# Minibinder mutations against a MarR family transcriptional regulator

The target was a MarR family transcriptional regulator.

Target sequence: MKELEDLTIIEKEVLLVFCDANNFSLSSHIPLEAVKRRLRDLSPKLVKKAINLLLTNGFIMKHPTRHRITYQLTKKGLHSGNQIKLGISNL

Starting binder sequence: DERERRFERVLERLEARLRRLVRRERERLRRQGSPSDDDGRAIVRFVFRLVYNAGREFGEEALAERFVFRFLPDLGFDDSLVDFFARRFFRRR

All structures and effects on binding described here were computed predictions, not measurements.

## 1. R49I

Binder R49, on helix 2, lay against target E13 and L16 and formed salt bridges with E13 and D20. According to the prediction, R49I made the binder far worse at holding the target. The design could not be placed reliably, probably because isoleucine offered these acidic residues no polar partner. The starting design remained the parent.

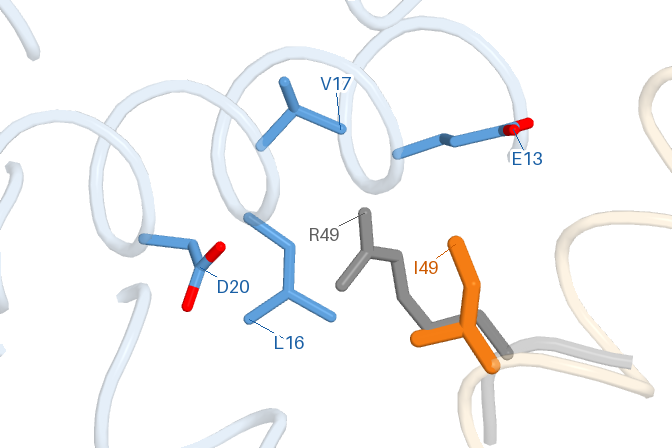
R49I with target E13, L16, V17 and D20, showing the old side chain in gray, the new one in orange and target residues in blue. Dashes in these pictures mark polar contacts in a single prediction; a bond that most other predictions lack is treated as absent in the text.

## 2. R28G+R45F

Binder R28, on helix 1, touched target T8. R45, on helix 2, formed salt bridges with target E13 and D41, touched L42 and hydrogen-bonded to the R38 backbone. Model output for R28G+R45F showed severely impaired binding. No dependable complex emerged, and the pair was dropped. Losing the polar network of R45 was the likelier cause, although glycine could also have loosened helix 1.

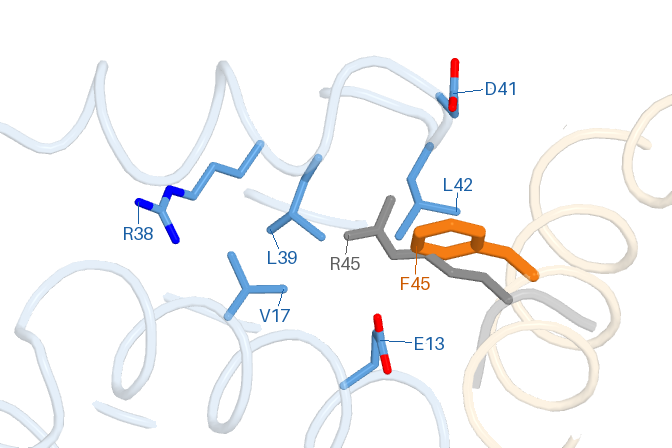
R45F with target E13, V17, R38, L39, D41 and L42.

## 3. F46L+F58P

On binder helix 2, F46 rested against target I9, K12 and E13, while F58 had no lasting target contact. Carrying F46L+F58P, the binder was expected to attach far less firmly. Its position on the target became uncertain, and the parent was retained. Leucine may have covered too little surface, or proline may have disrupted the helix; this design could not separate the two.

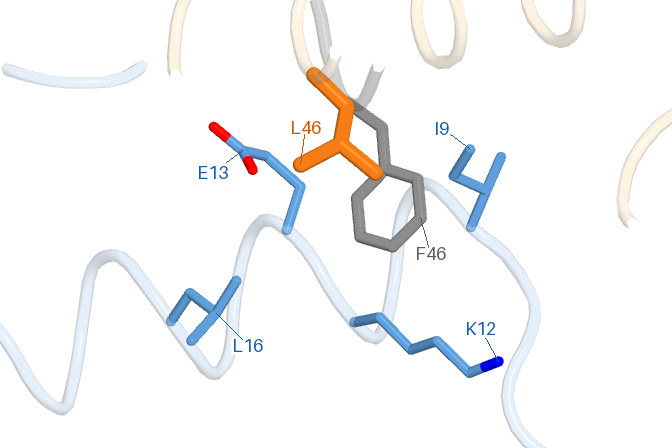
F46L with target I9, K12, E13 and L16.

## 4. E25Y

Binder E25, on helix 1, touched target I9 and hydrogen-bonded to its backbone. The prediction was that E25Y made the binder worse at holding the target. Tyrosine lay against target T8 and I9 without the hydrogen bond, while binder R28 lost target T8 and binder R41 lost its bond to the target D41 backbone. A carboxylate apparently suited the I9 backbone better than a bulky ring did, and E25 stayed.

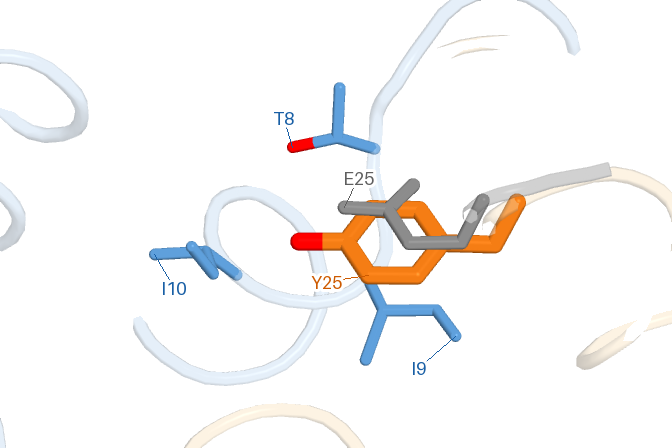
E25Y with target T8, I9 and I10.

## 5. E57V

Binder E57, on helix 2, only grazed target K85 and S89. Model output for E57V indicated essentially unaltered binding. Valine made no persistent contact, and binder R88 gained a hydrogen bond to the target R38 backbone. The glancing contacts of E57 seemed dispensable, but the mutation was not adopted.

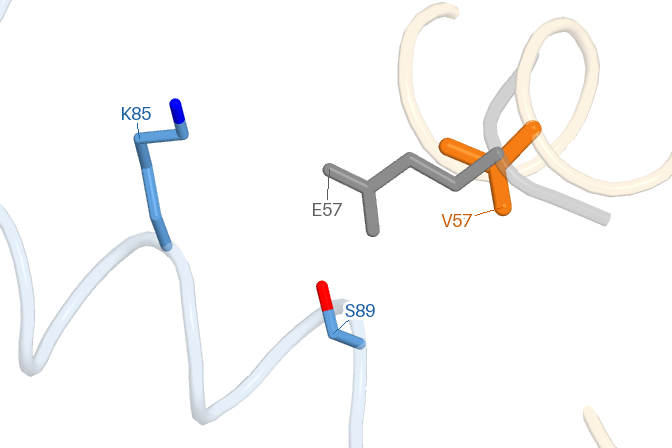
E57V with target K85 and S89.

## 6. F84I

Binder F84, on helix 4, leaned on target D41. With F84I, the binder was predicted to attach about as firmly as the parent. Isoleucine did not keep the D41 contact, suggesting that the ring was not essential in this parent. The mutation was not carried forward.

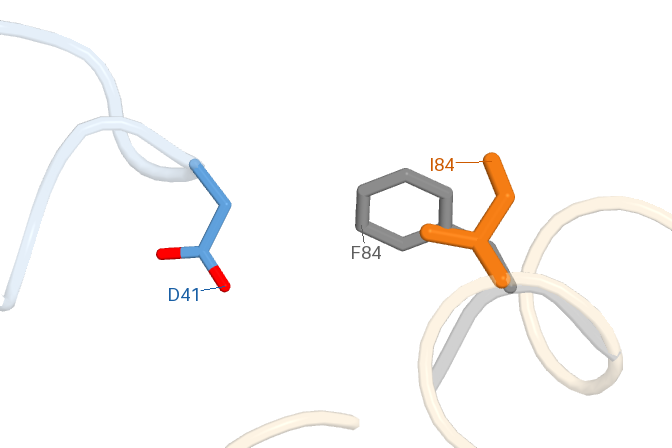
F84I with target D41.

## 7. R92D

Binder R92 sat in the C-terminal loop and made no regular contact with the target. According to the prediction, R92D made the binder better at holding the target. Aspartate made no regular contact either, so the contacts did not explain the gain; an indirect effect of reversing a charge in the arginine-rich tail was one possibility. This design became the parent.

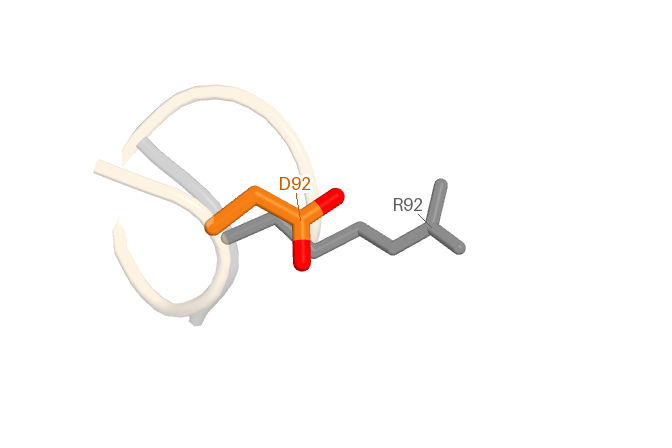
R92D, with no target residue near enough to be drawn.

## 8. R45K

Binder R45 paired with target E13 and D41, touched L42 and hydrogen-bonded to the R38 backbone. Modelling of R45K gave impaired binding. Lysine kept all these interactions, and binder E57 gained a hydrogen bond to target S89, so no lost contact accounted for the decline. Arginine's broad guanidinium group may have engaged several partners with better geometry than a single amine could. R45 stayed.

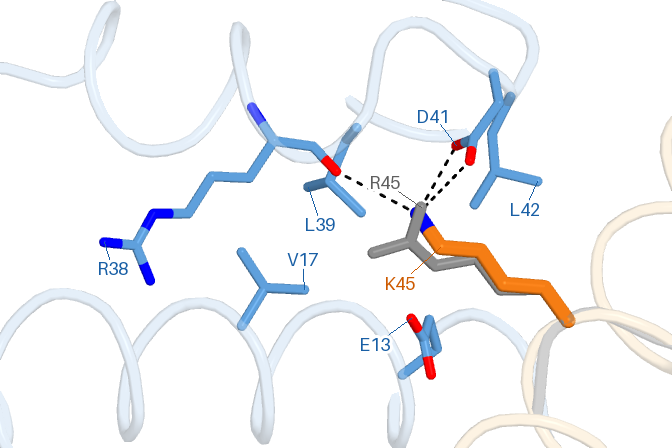
R45K with target E13, V17, R38, L39, D41 and L42.

## 9. E57K

In this parent, binder E57 only brushed target S89. Carrying E57K, the binder was expected to attach much less firmly. Lysine found no stable partner, and binder E25 lost its hydrogen bond to the target I9 backbone. Since valine had been tolerated, the added positive charge was a likelier cause than the missing glutamate, perhaps through repulsion from target K85. The mutation was dropped.

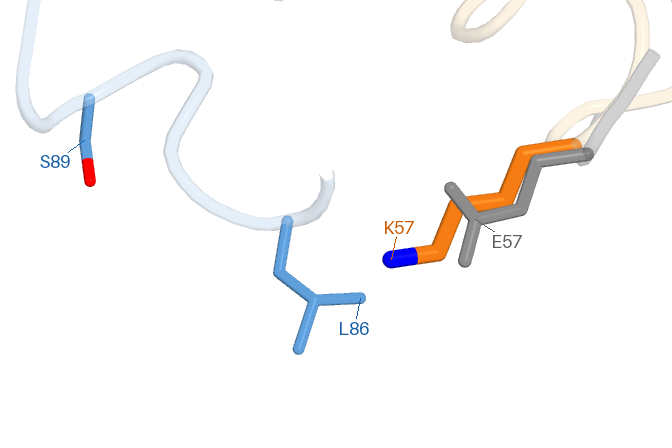
E57K with target L86 and S89.

## 10. E25W

Binder E25 contacted target T8 and I9 and hydrogen-bonded to the I9 backbone. In the prediction, E25W left the binder far worse at holding the target. No reliable bound arrangement was found. As with tyrosine, a large ring probably could not replace the carboxylate's backbone bond, and tryptophan may also have crowded the site. The parent was retained.

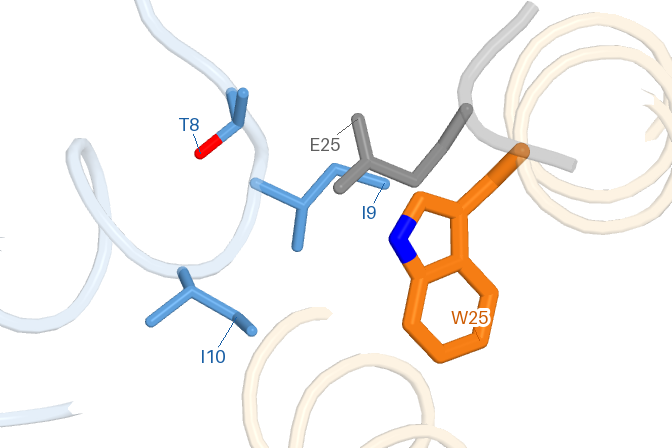
E25W with target T8, I9 and I10.

## 11. E25D+R45Y

Binder E25 engaged target T8 and I9, while binder R45 linked target E13, D41, L42 and the R38 backbone. Model output for E25D+R45Y showed greatly impaired binding. Aspartate preserved the contacts at position 25. Tyrosine touched target E13, L39 and L42 but made neither the salt bridges nor the backbone bond.

Binder L14, L21 and F46 also lost contact with target I88, I9 and K12, respectively, although binder D38 gained a hydrogen bond to target S43. The pattern pointed toward R45Y without clearing E25D, and neither was kept.

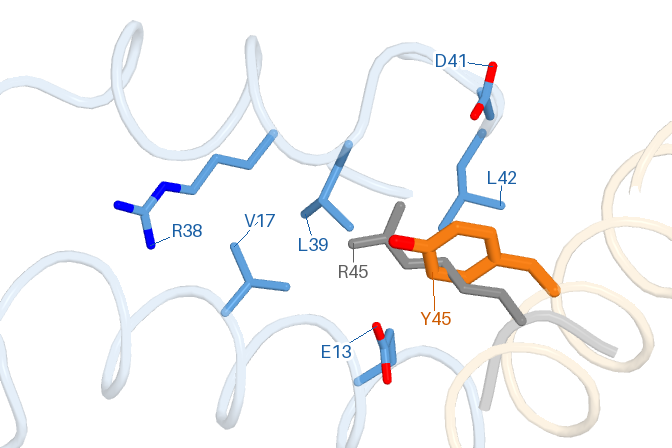
R45Y with target E13, V17, R38, L39, D41 and L42.

## 12. R17K+F58H

Binder R17, on helix 1, hydrogen-bonded to the target G87 backbone and touched L91; binder F58, on helix 2, had no consistent target contact. With R17K+F58H, the binder was predicted to attach more firmly. Lysine reproduced the arginine's contacts, histidine stayed off the interface, and binder F46 lost a contact with target I84. These contacts did not explain the gain, and neither mutation could be credited alone. Both joined R92D in the new parent.

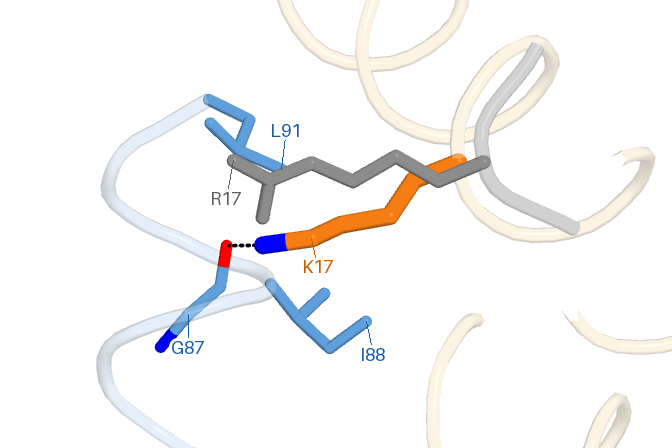
R17K with target G87, I88 and L91.

## 13. F84R

Binder F84 still rested against target D41. According to the prediction, F84R made the binder much worse at holding the target. Despite its opposite charge, arginine formed no lasting contact with D41. Binder K17 lost its bond to the target G87 backbone, and binder R45 and R88 lost their packing against target L42 and D41, respectively. A charge at this hydrophobic position may have disturbed how helix 4 sat. The mutation was discarded.

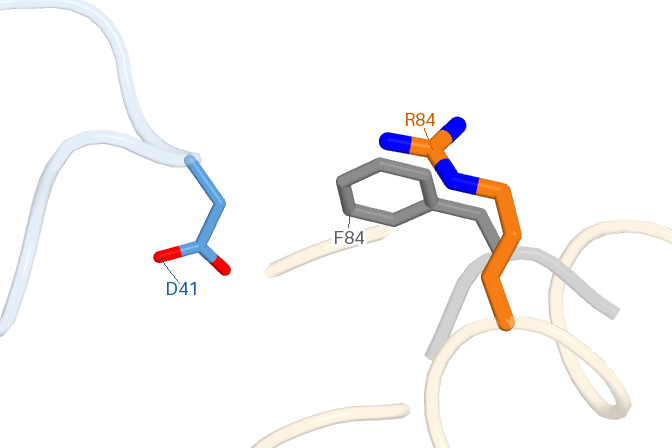
F84R with target D41.

## 14. F84M

This design replaced the same binder ring, beside target D41, with methionine. Modelling of F84M gave impaired binding. The D41 contact disappeared, but it had also done so with the tolerated isoleucine, so that loss alone was no explanation. Flexible methionine may have supported helix 4 less well, or the different parent may have mattered. F84 stayed.

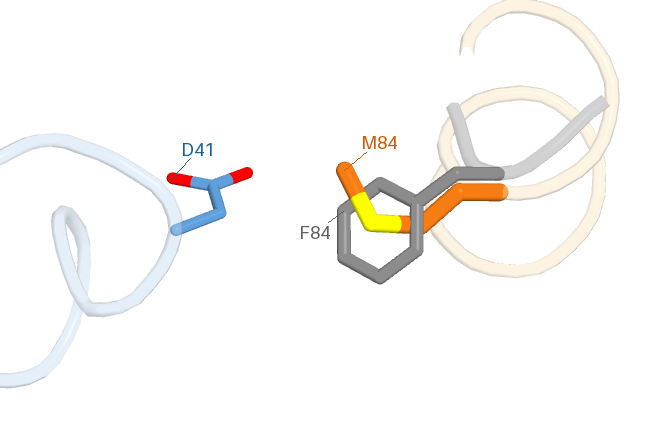
F84M with target D41.

## 15. L21R

Binder L21, on helix 1, made a hydrophobic contact with target I9. Carrying L21R, the binder was expected to attach less firmly. Arginine still touched I9 and added a hydrogen bond to the target L7 backbone, while binder F46 regained target I84. However, the new charge sat close to target K12, and repulsion probably outweighed those gains. The parent was retained.

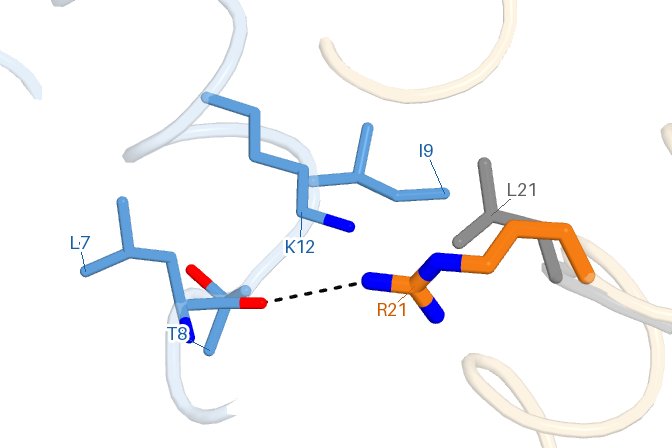
L21R with target L7, T8, I9 and K12.

## 16. R49H

Binder R49 formed salt bridges with target E13 and D20 and lay against E13 and L16. The prediction was that R49H made the binder better at holding the target. Histidine hydrogen-bonded to both acids and nestled against target E13, L16 and now V17. Binder R45 gained target L39 and binder F46 gained target I84, while binder D38 and R88 lost their packing against target L46 and D41, respectively.

Unlike isoleucine, the compact ring seemed to satisfy the acids while also fitting the hydrophobic surface beside them. This design became the parent.

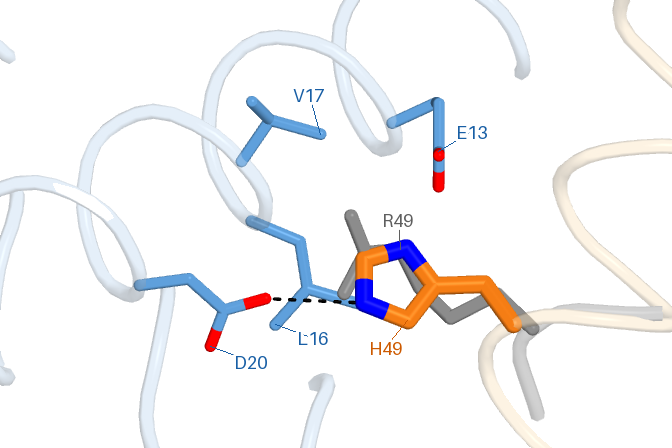
R49H with target E13, L16, V17 and D20.

## 17. I43L+F85L

Binder I43, on helix 2, contacted target I9, and binder F85, on helix 4, contacted target D41. Model output for I43L+F85L indicated impaired binding. Each leucine only skimmed its partner. Binder E25 and R28 lost target T8, and E25 lost its I9 backbone bond, although binder D38 gained target L46 and a bond to the S43 backbone. Looser packing at either site may have shifted the binder, and the pair was dropped.

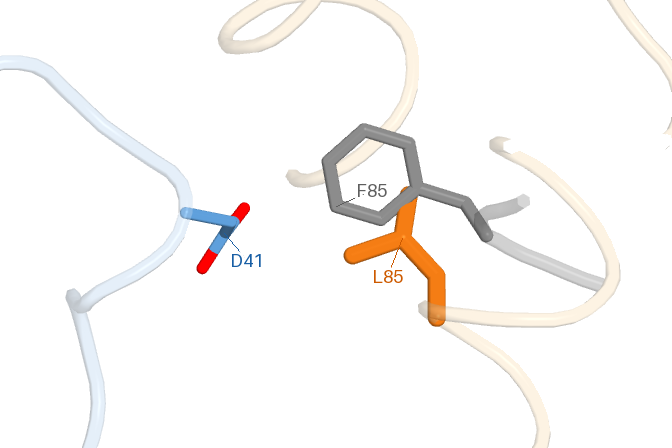
F85L with target D41.

## 18. N53L

Binder N53, on helix 2, had no sustained target contact. With N53L, the binder was predicted to attach less firmly. Leucine reached target L16, but binder E25 lost target T8 and the I9 backbone bond. Binder D38 traded target S43 for L46, and binder R88 came near the like-charged target R40. The new hydrophobic contact may have tilted the binder away from more useful ones. N53 stayed.

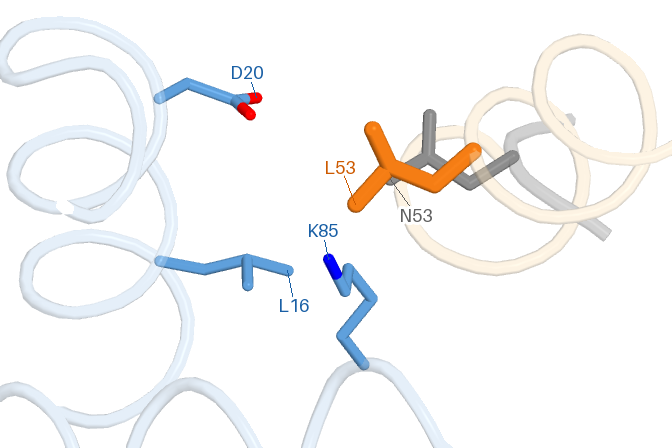
N53L with target L16, D20 and K85.

## Final design and target preferences

The best design was number 16, which carried R17K+R49H+F58H+R92D. It was predicted to bind far better than the starting design, with a confidently modelled interface.

Final binder sequence: DERERRFERVLERLEAKLRRLVRRERERLRRQGSPSDDDGRAIVRFVFHLVYNAGREHGEEALAERFVFRFLPDLGFDDSLVDFFARRFFRDR

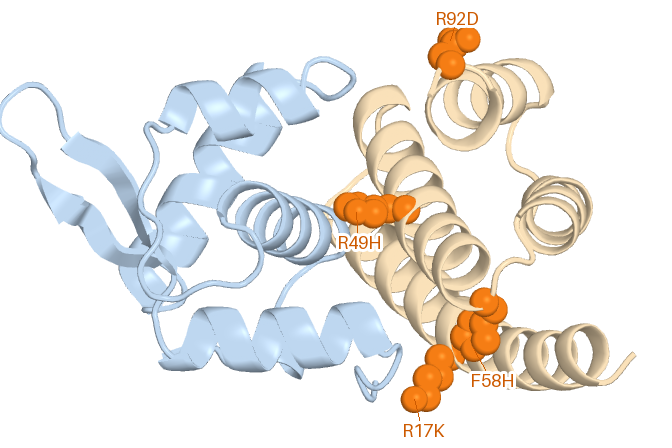
The whole final complex, with the target in pale blue, the binder in pale orange and side chains that differ from the start as orange spheres.

The predictions favored an interface centered on binder helix 2. Position 45 called for arginine, even over lysine, to link target E13, D41 and the R38 backbone. Position 49 needed a hydrogen-bonding partner for target E13 and D20, with histidine the best of those tried. Hydrophobic binder L21, I43 and F46 gathered around target I9, and binder E25 held its backbone. Binder K17 reached the target G87 backbone, while binder F84, F85 and R88 met target D41.

The predictions disfavored aromatic residues at binder position 25, isoleucine at 49, leucine at 53, methionine at 84, and positive charge at 21, 57 or 84. Aromatics at 45 and leucine at 43, 46 or 85 also fared poorly, though each was tested only alongside another mutation. Overall, they favored keeping polar partners for the target's acids and the I9 backbone over adding contacts that displaced those partners or brought like charges together.